# Shaping a minibinder against a EutP/PduV family protein

Our target is a EutP/PduV family microcompartment system protein from Enterococcus malodoratus, or possibly one domain of it.

Here is its sequence: MRRHIMIMGPANSGKSTAANWLNETNRTLKKTQDTIYGKYTIDTPSAYLENDWMYRYLFSISQTAGRLLCLVDGKRTTNLYPPNFVKAFNCPAVGLIKSPDTEDEKRIAIEYLKAAGVDEWYVFDLKDEKLKTMKDQWIAELGGKDEVYH

And here is our starting binder, 91 residues long: DDDDDEEEEKVMQKLLKALEKAFKSGEKIVKKSKDKKSDEEIKKQLEELFKQKEKSFRDSNKDSDVDFDEVESIFDNAFDNTIDYVIAKRQ

Folding the sequences together gives this model.
């Protein structure tokens, strides 16, 4: 059942945009208080990162996830992720940094990810060919490659 | 087939939604109970909640190709995680 990329992050960090990007859809970007499910994604509400009861839900649904995608924005003054948060999950994490305007914003975003326990990240730029390659690789790891052994 | 994959995804979305509803309902039970109920009473209510949500999912999807042993494991782990949280929070 590890068929999804679980998307987390603060409000306005680009979670729904990332879901559309991964699913290759163009759905309306709506604020909801519920998790949004796509073919390849589980897009979780930002409020669940602020509610430690709902952390247990996040841990539980991650059993159906092959990867965590942690969105972050260096313009925020506080880190939404608890310390070492991703260490409680049983799949690898990768960070996506919302469009930093300065090197300080990028540095702050990296600090937030490191504090959360994330040690691999990319700037979320849809025109970046390396990121497009990583997208294809992450999706391939979820489905056809894992179901077909060579 | 792509059609078979789409039907499996729809069943998976129903599973995840049922689990989400179980956690939201469980939060209400714990918040309303605070100091009014014992840990054992809360545990019993949570157990019945997660069992009810699992049963409802199984009944609605019994003809699907989903692995119901895995579904049971997911709901059992979810219940266990809520109990661990209740114990830790009330210390």
């Amino acid at each position: 059942m590890r068929r999804h990329i679980m998307i987390m992050g603060p409000a306005n960090s680009g979670k729904s945009t990332a879901a559309n990007w991964l699913n290759e859809t163009n759905r309306t970007l709506k604020k909801t208080q519920d998790t949004i499910y796509g073919k390849y994604t589980i897009d979780t509400p930002s409020a669940y990162l602020e509610n430690d009861w709902m952390y247990r839900y996040l841990f539980s649904i991650s059993q159906t996830a092959g990867r965590l995608l942690c969105l972050v924005d260096g313009k925020r003054t506080t880190n939404l992720y608890p310390p070492n948060f991703v260490k409680a999950f049983n799949c690898p994490a990768v960070g996506l940094i919302k469009s930093p305007d300065t090197e300080d914003e990028k540095r702050i975003a990296i600090e937030y990810l490191k504090a959360a326990g994330v040690d691999e990240w990319y700037v979320f730029d849809l025109k970046d060919e390396k990121l497009k390659t990583m997208k294809d690789q992450w999706i391939a790891e979820l489905g056809g490659k894992d179901e077909v052994y060579h | 087939d792509d059609d078979d994959d789409e039907e499996e995804e729809k069943v998976m979305q129903k599973l995840l939604k049922a689990l989400e509803k179980a956690f939201k309902s469980g939060e209400k039970i714990v918040k309303k109970s605070k100091d009014k109920k014992s840990d054992e009473e809360i545990k019993k209510q949570l157990e019945e909640l997660f069992k009810q949500k699992e049963k409802s999912f199984r009944d609605s999807n019994k003809d699907s190709d989903v692995d119901f042993d895995e579904v049971e494991s997911i709901f059992d782990n979810a219940f266990d995680n809520t109990i661990d949280y209740v114990i830790a929070k009330r210390q």

The site centres on a helical stretch of the target, from Tyr48 to Thr64, where the aromatic Trp53 and Tyr57 sit among charged residues such as Asp52 and Arg56. Alongside lie the target's N-terminus and a loop carrying Asp34, Thr35 and Tyr37. The binder meets this surface with helices 1 and 3.

Every structure and outcome here is a computed prediction, untested by experiment. Each variant is made from the best design so far, which we call the baseline, and compared with it.

## 1. Leu46Tyr

Should we adopt Leu46Tyr, the target is predicted to be held far more weakly. Leu46, on binder helix 2, has no steady contact with the target, yet the variant cannot be placed reliably. Perhaps the larger, more polar ring disturbs the binder's own packing.

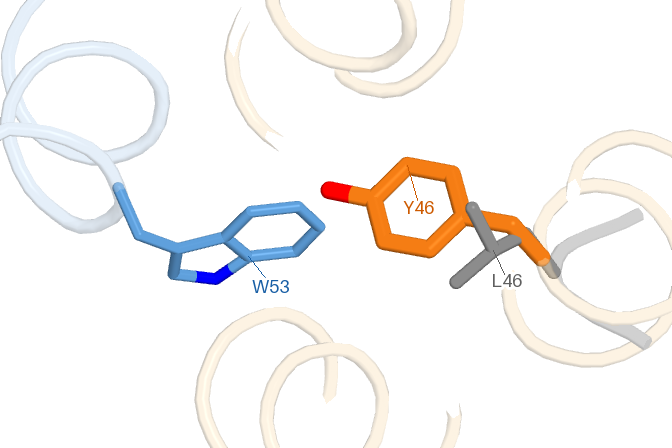
Leu46Tyr overlaid on the earlier pose near target Trp53, with the old side chain gray, the new one orange and the target blue. Here and below, any dashes link polar atoms that lie close in one sampled model; the text follows the consensus of the predictions, so the two can differ.

## 2. Phe23Glu and Glu70Ile

Next we evaluate Phe23Glu with Glu70Ile, and predicted binding is far weaker. On binder helix 1, Phe23 lies against target Met54, Arg56, Tyr57 and Ser60, while Glu70 on helix 3 touches target Met1. No dependable pose remains. Replacing a well-packed ring with a charge is the likelier culprit, but the swaps come together.

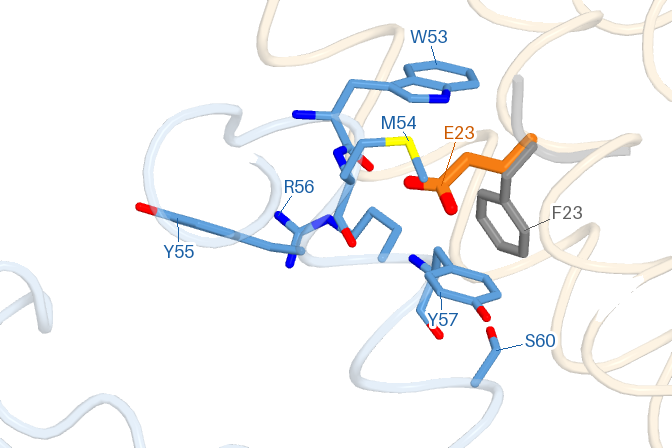
Phe23Glu overlaid on the earlier pose, with target Trp53, Met54, Arg56, Tyr57 and Ser60.

## 3. Tyr85Gln

The interface with Tyr85Gln is expected to be far worse than the baseline's. Tyr85, on binder helix 3, hydrogen-bonds to target Asp52 and rests against Asp52, Trp53 and Arg56. Glutamine can also form hydrogen bonds, yet the binder's placement becomes uncertain, which suggests that the broad ring matters.

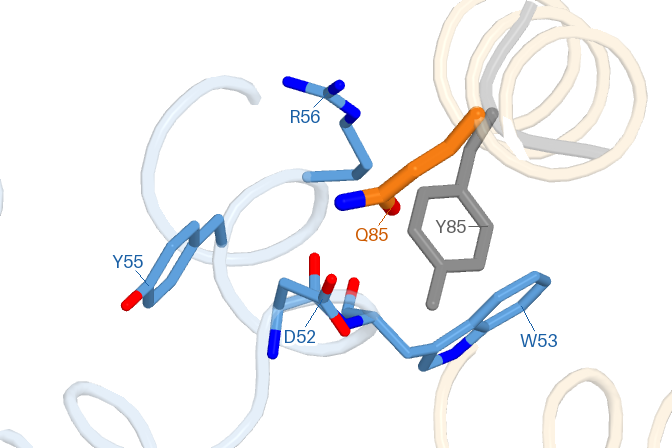
Tyr85Gln overlaid on the earlier pose, with target Asp52, Trp53 and Arg56.

## 4. Asn81Trp

If we take Asn81Trp, the modelled hold on the target tightens. On binder helix 3, asparagine reaches only target Arg56, whereas tryptophan also covers Phe59, Ser60 and Gln63. That wider packing plausibly outweighs a lost contact between binder Glu9 and target Lys39. This becomes our baseline.

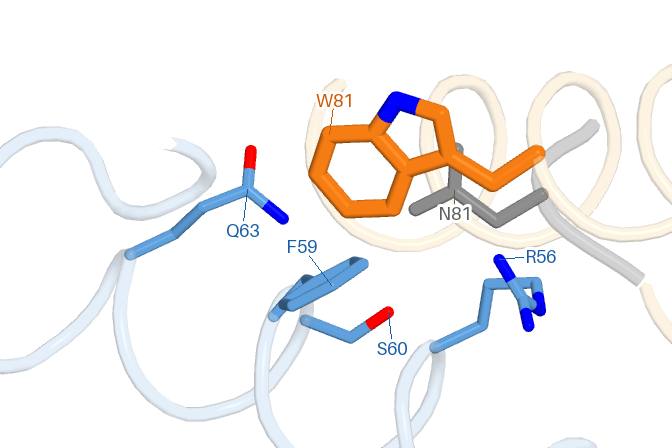
Asn81Trp beside target Arg56, Phe59, Ser60 and Gln63.

## 5. Glu8Arg and Lys89Arg

We try Glu8Arg with Lys89Arg, and computed binding is much weaker. On binder helix 3, Arg89 turns a glancing contact with target Asp52 into a salt bridge. On helix 1, Glu8 has no steady partner in this baseline, while Arg8 reaches target Gln63 and Thr64 but sits near target Arg3. The pose shifts, and binder Met12 and Leu16 lose some contacts. Repulsion between the arginines may contribute.

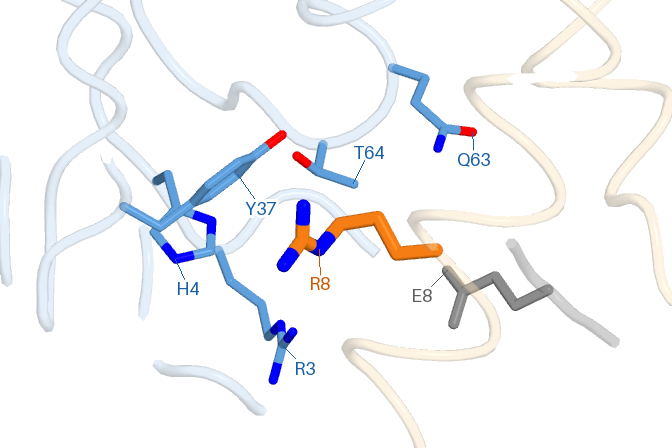
Glu8Arg near target Arg3, Gln63 and Thr64, with the old binder overlaid on the new pose.

## 6. Asp67Asn

For Asp67Asn, the predicted interface is worse than the baseline's. This binder loop residue only grazes target Met1, and its neutral replacement has no steady contact. The binder adopts a different pose, which such a small local change doesn't explain.

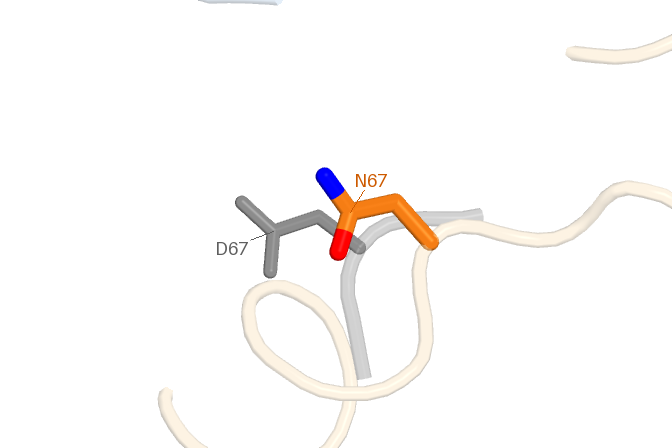
Asp67Asn, with the old binder overlaid on the new pose and no target residue close enough to draw.

## 7. Val66Phe

Should Val66Phe go in, we expect the target to be held more tightly. In the same binder loop, valine only brushes target Met1, while phenylalanine settles against it, probably because aromatic rings pair well with methionine. Binder Ile74 also gains a backbone hydrogen bond to target Gln63, though binder Tyr85 loses its bond to target Asp52. We carry this swap forward with Asn81Trp.

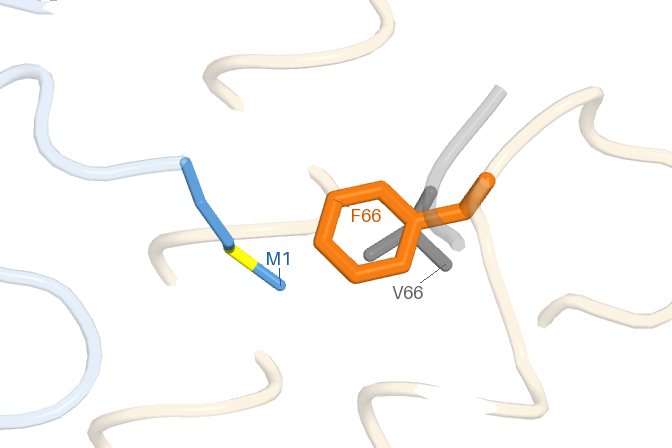
Val66Phe beside target Met1.

## 8. Leu46Tyr

We evaluate Leu46Tyr on the new baseline, and this variant is predicted to bind far more weakly. Binder Leu46 now touches target Trp53, and tyrosine again leaves no trustworthy pose. With or without that contact, the position seems ill suited to tyrosine.

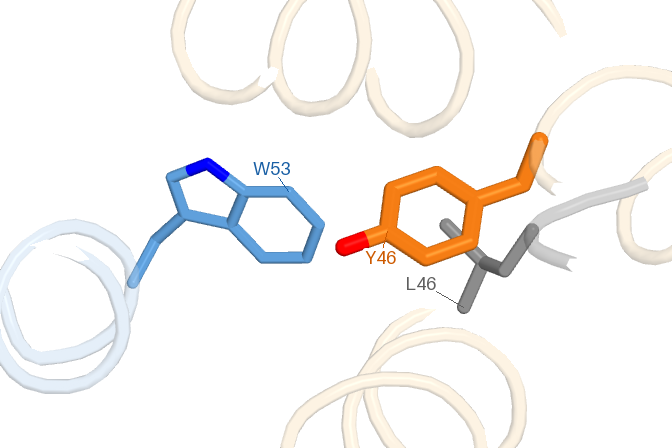
Leu46Tyr beside target Trp53.

## 9. Leu16Met and Lys24Arg

With Leu16Met and Lys24Arg, both on binder helix 1, the computed interface is far worse. Methionine keeps leucine's contacts with target Tyr37, Ile42 and Ile61. Arginine gives up lysine's salt bridge to target Asp34 and leans on Tyr48 instead. Nearby, binder Glu20 loses its hydrogen bonds to target Thr35. These polar losses may be the cost, though neither swap is isolated.

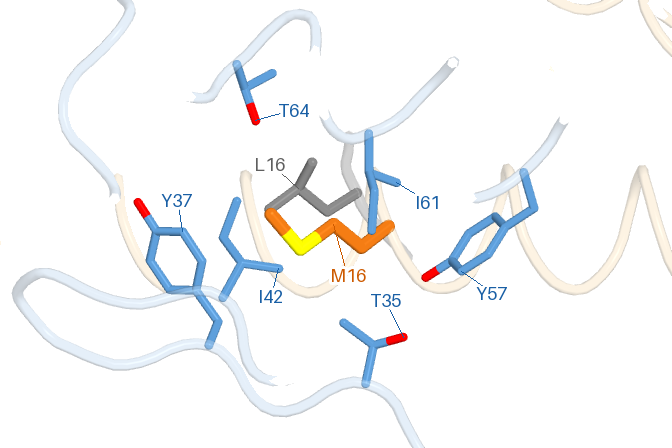
Leu16Met among target Thr35, Tyr37, Ile42 and Ile61.

## 10. Glu20Asp

If we adopt Glu20Asp, the predicted grip is far weaker. Glu20, on binder helix 1, hydrogen-bonds to target Thr35 and Tyr48 despite the like charge of Asp34 nearby. Aspartate keeps the charge but is one carbon shorter, and no reliable pose emerges. Reach is probably what counts.

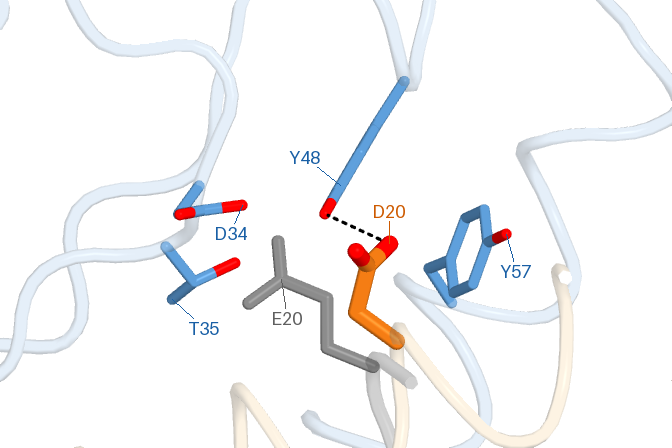
Glu20Asp among target Asp34, Thr35, Tyr48 and Tyr57.

## 11. Val30Lys and Tyr85Ser

Now we try Val30Lys with Tyr85Ser, and modelled binding falls sharply. Lysine on binder helix 1 still touches target Trp53, as valine does. Serine hydrogen-bonds to target Arg56 but gives up tyrosine's packing across Asp52, Trp53 and Arg56. That fits what we saw with Tyr85Gln, although the lysine may share the blame.

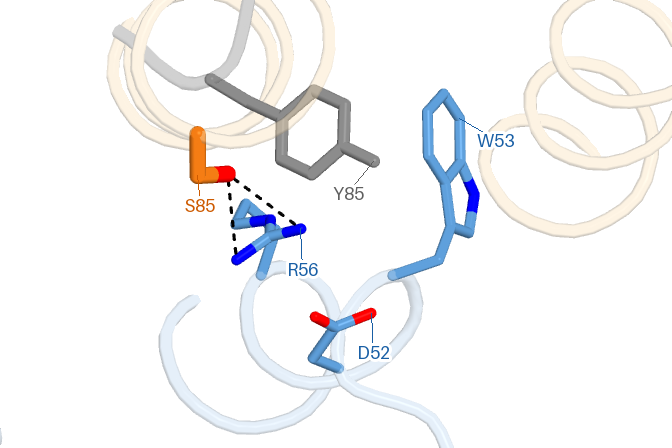
Tyr85Ser beside target Asp52, Trp53 and Arg56.

## 12. Glu8Tyr and Leu16Ala

The interface with Glu8Tyr and Leu16Ala is predicted to be better than the baseline's. Binder Glu8 by now forms a salt bridge with target Arg3. Tyrosine instead lies against target Arg3 and His4 and hydrogen-bonds to the backbone of Met1.

Alanine trades leucine's contacts with target Tyr37, Ile42 and Ile61 for one with Thr35, and binder Gln13 gains hydrogen bonds to the target backbone at Thr35 and Tyr37. Perhaps the smaller side chain lets helix 1 approach that loop. We can't divide the credit, and both swaps join the baseline.

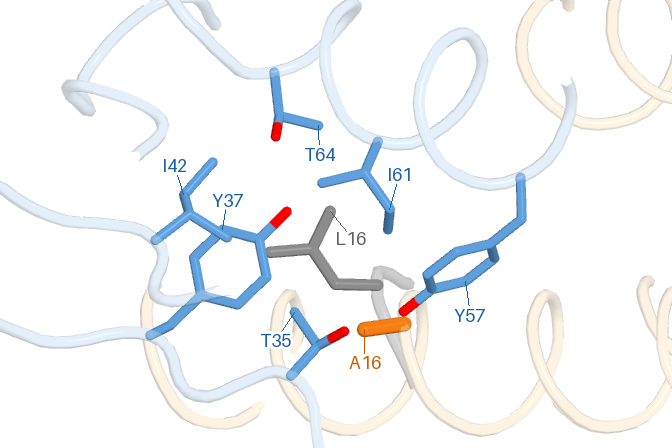
Leu16Ala among target Thr35, Tyr37, Ile42 and Ile61.

## 13. Lys24Phe

Should we adopt Lys24Phe, the target is expected to be held about equally tightly. Binder Lys24 now only skims target Tyr48, while phenylalanine rests on both Tyr48 and Met54. The extra contact brings no clear benefit, so we keep lysine.

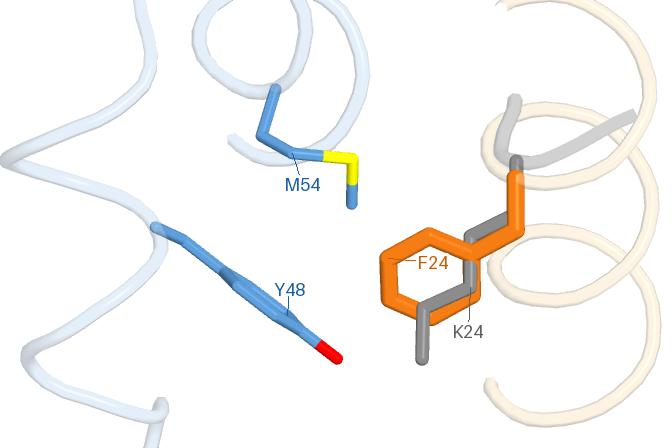
Lys24Phe beside target Tyr48 and Met54.

## 14. Thr82Leu

We evaluate Thr82Leu, and predicted binding is far weaker. Thr82, on binder helix 3, sits against target Trp53, and with leucine there is no convincing placement. A greasier residue might seem to suit tryptophan, but there may be no room for it.

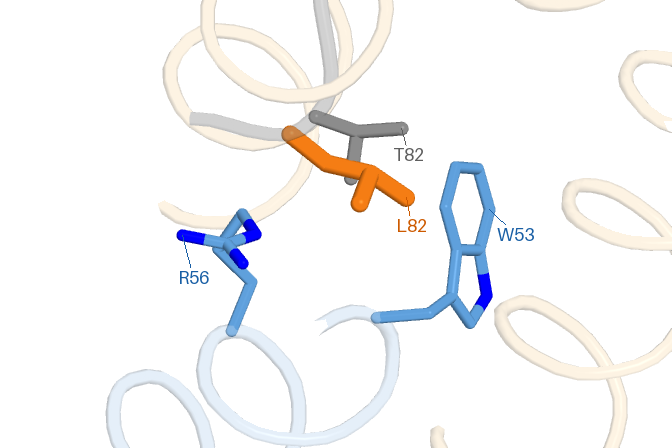
Thr82Leu overlaid on the earlier pose, with target Trp53 and Arg56.

## 15. Trp81Glu

For Trp81Glu, the modelled interface is worse. You might expect the binder's new glutamate to pair with target Arg56, but it hardly reaches Arg56 or Phe59, and tryptophan's contacts with target Ser60 and Gln63 disappear. This supports broad packing as the tryptophan's contribution.

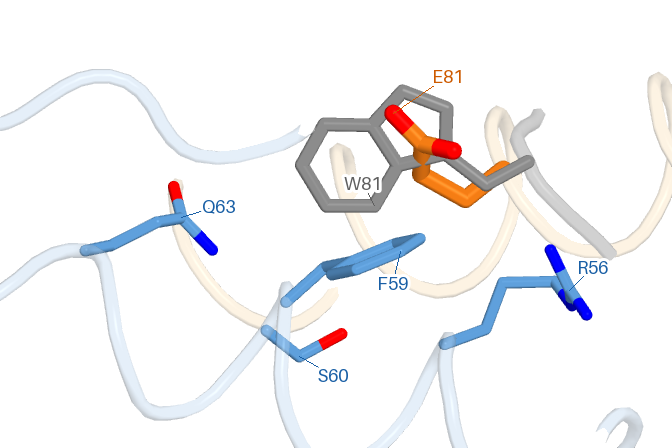
Trp81Glu beside target Arg56, Phe59, Ser60 and Gln63.

## 16. Thr82Phe

If Thr82Phe goes in, the computed hold is far weaker. Phenylalanine could in principle stack on target Trp53, which the binder's threonine touches, but no reliable pose results. As with leucine, we can suspect crowding, or the loss of threonine's hydroxyl.

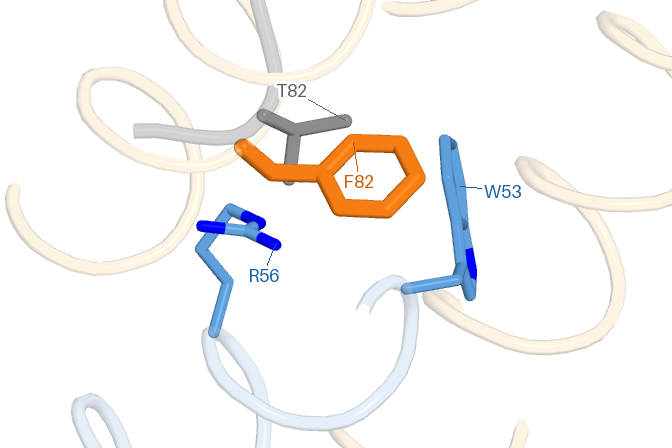
Thr82Phe overlaid on the earlier pose, with target Trp53 and Arg56.

## 17. Leu15Phe and Glu47Gln

We try Leu15Phe with Glu47Gln, and this variant is predicted to bind much more weakly. On binder helix 1, Leu15 just grazes target Thr64, while phenylalanine meets target Ser60 and Gln63 in a different pose. Position 47, on helix 2, has no steady contact either way. The ring may force the move, but we can't rule out the glutamine.

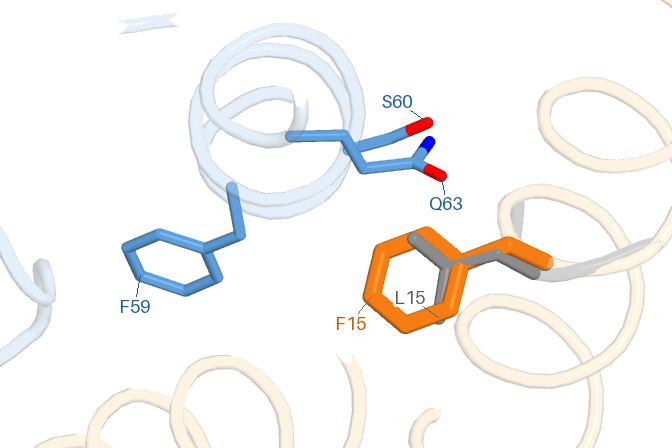
Leu15Phe near target Phe59, Ser60 and Gln63, with the old binder overlaid on the new pose.

## 18. Leu19Phe

The interface with Leu19Phe is expected to be far worse than the baseline's. Leu19, on binder helix 1, fits against target Tyr57 and Ser60. Phenylalanine lands on target Arg56 and Phe59 in a different pose, suggesting that the original space cannot take the ring.

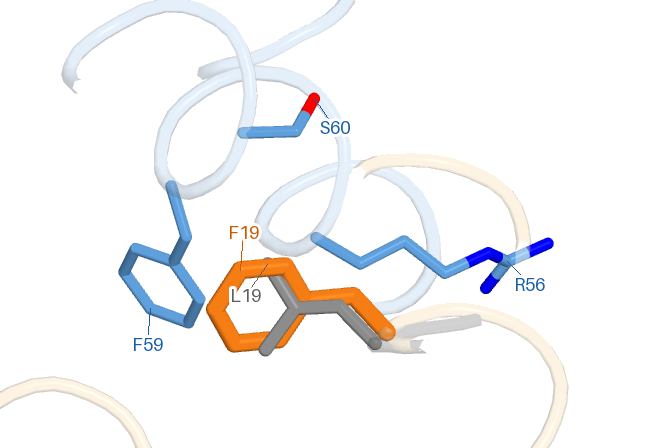
Leu19Phe near target Arg56, Phe59 and Ser60, with the old binder overlaid on the new pose.

## What this target wants

Our best design carries Glu8Tyr, Leu16Ala, Val66Phe and Asn81Trp. Its interface is confidently modelled, and it is predicted to bind far better than the starting design.

Here is its sequence: DDDDDEEYEKVMQKLAKALEKAFKSGEKIVKKSKDKKSDEEIKKQLEELFKQKEKSFRDSNKDSDFDFDEVESIFDNAFDWTIDYVIAKRQ

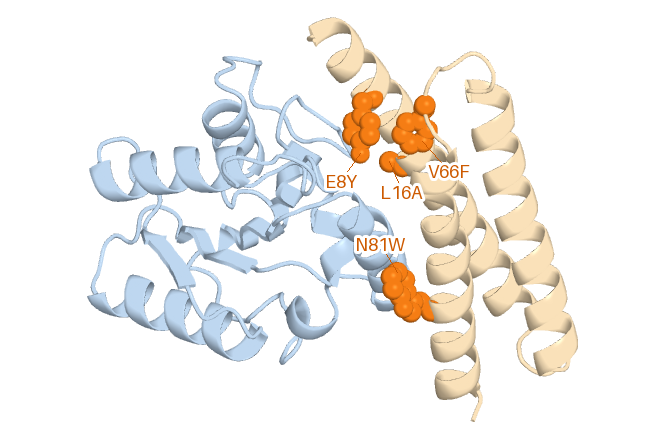
The final complex, with the target pale blue, the binder pale orange and side chains that differ from the start as orange spheres.

Against the target's helical stretch, the predictions favor broad aromatic side chains: tryptophan at binder position 81, tyrosine at 85 and probably phenylalanine at 23. At position 20 they favor glutamate, long enough to hydrogen-bond to target Tyr48.

Toward the target's N-terminus and neighbouring loop, they favor binder Tyr8 and Ala16 as a pair. They also favor binder Phe66, although its contact with target Met1 is not evident in the final model.

They argue against enlarging binder Leu19, Leu46 or Thr82, shortening Glu20, swapping Asp67 for asparagine, or trading the central rings for polar side chains. More tentatively, they disfavor a positive charge beside target Arg3. So the predictions favor adding a ring where it has target surface to cover, and keeping side chains compact where the fit already seems close.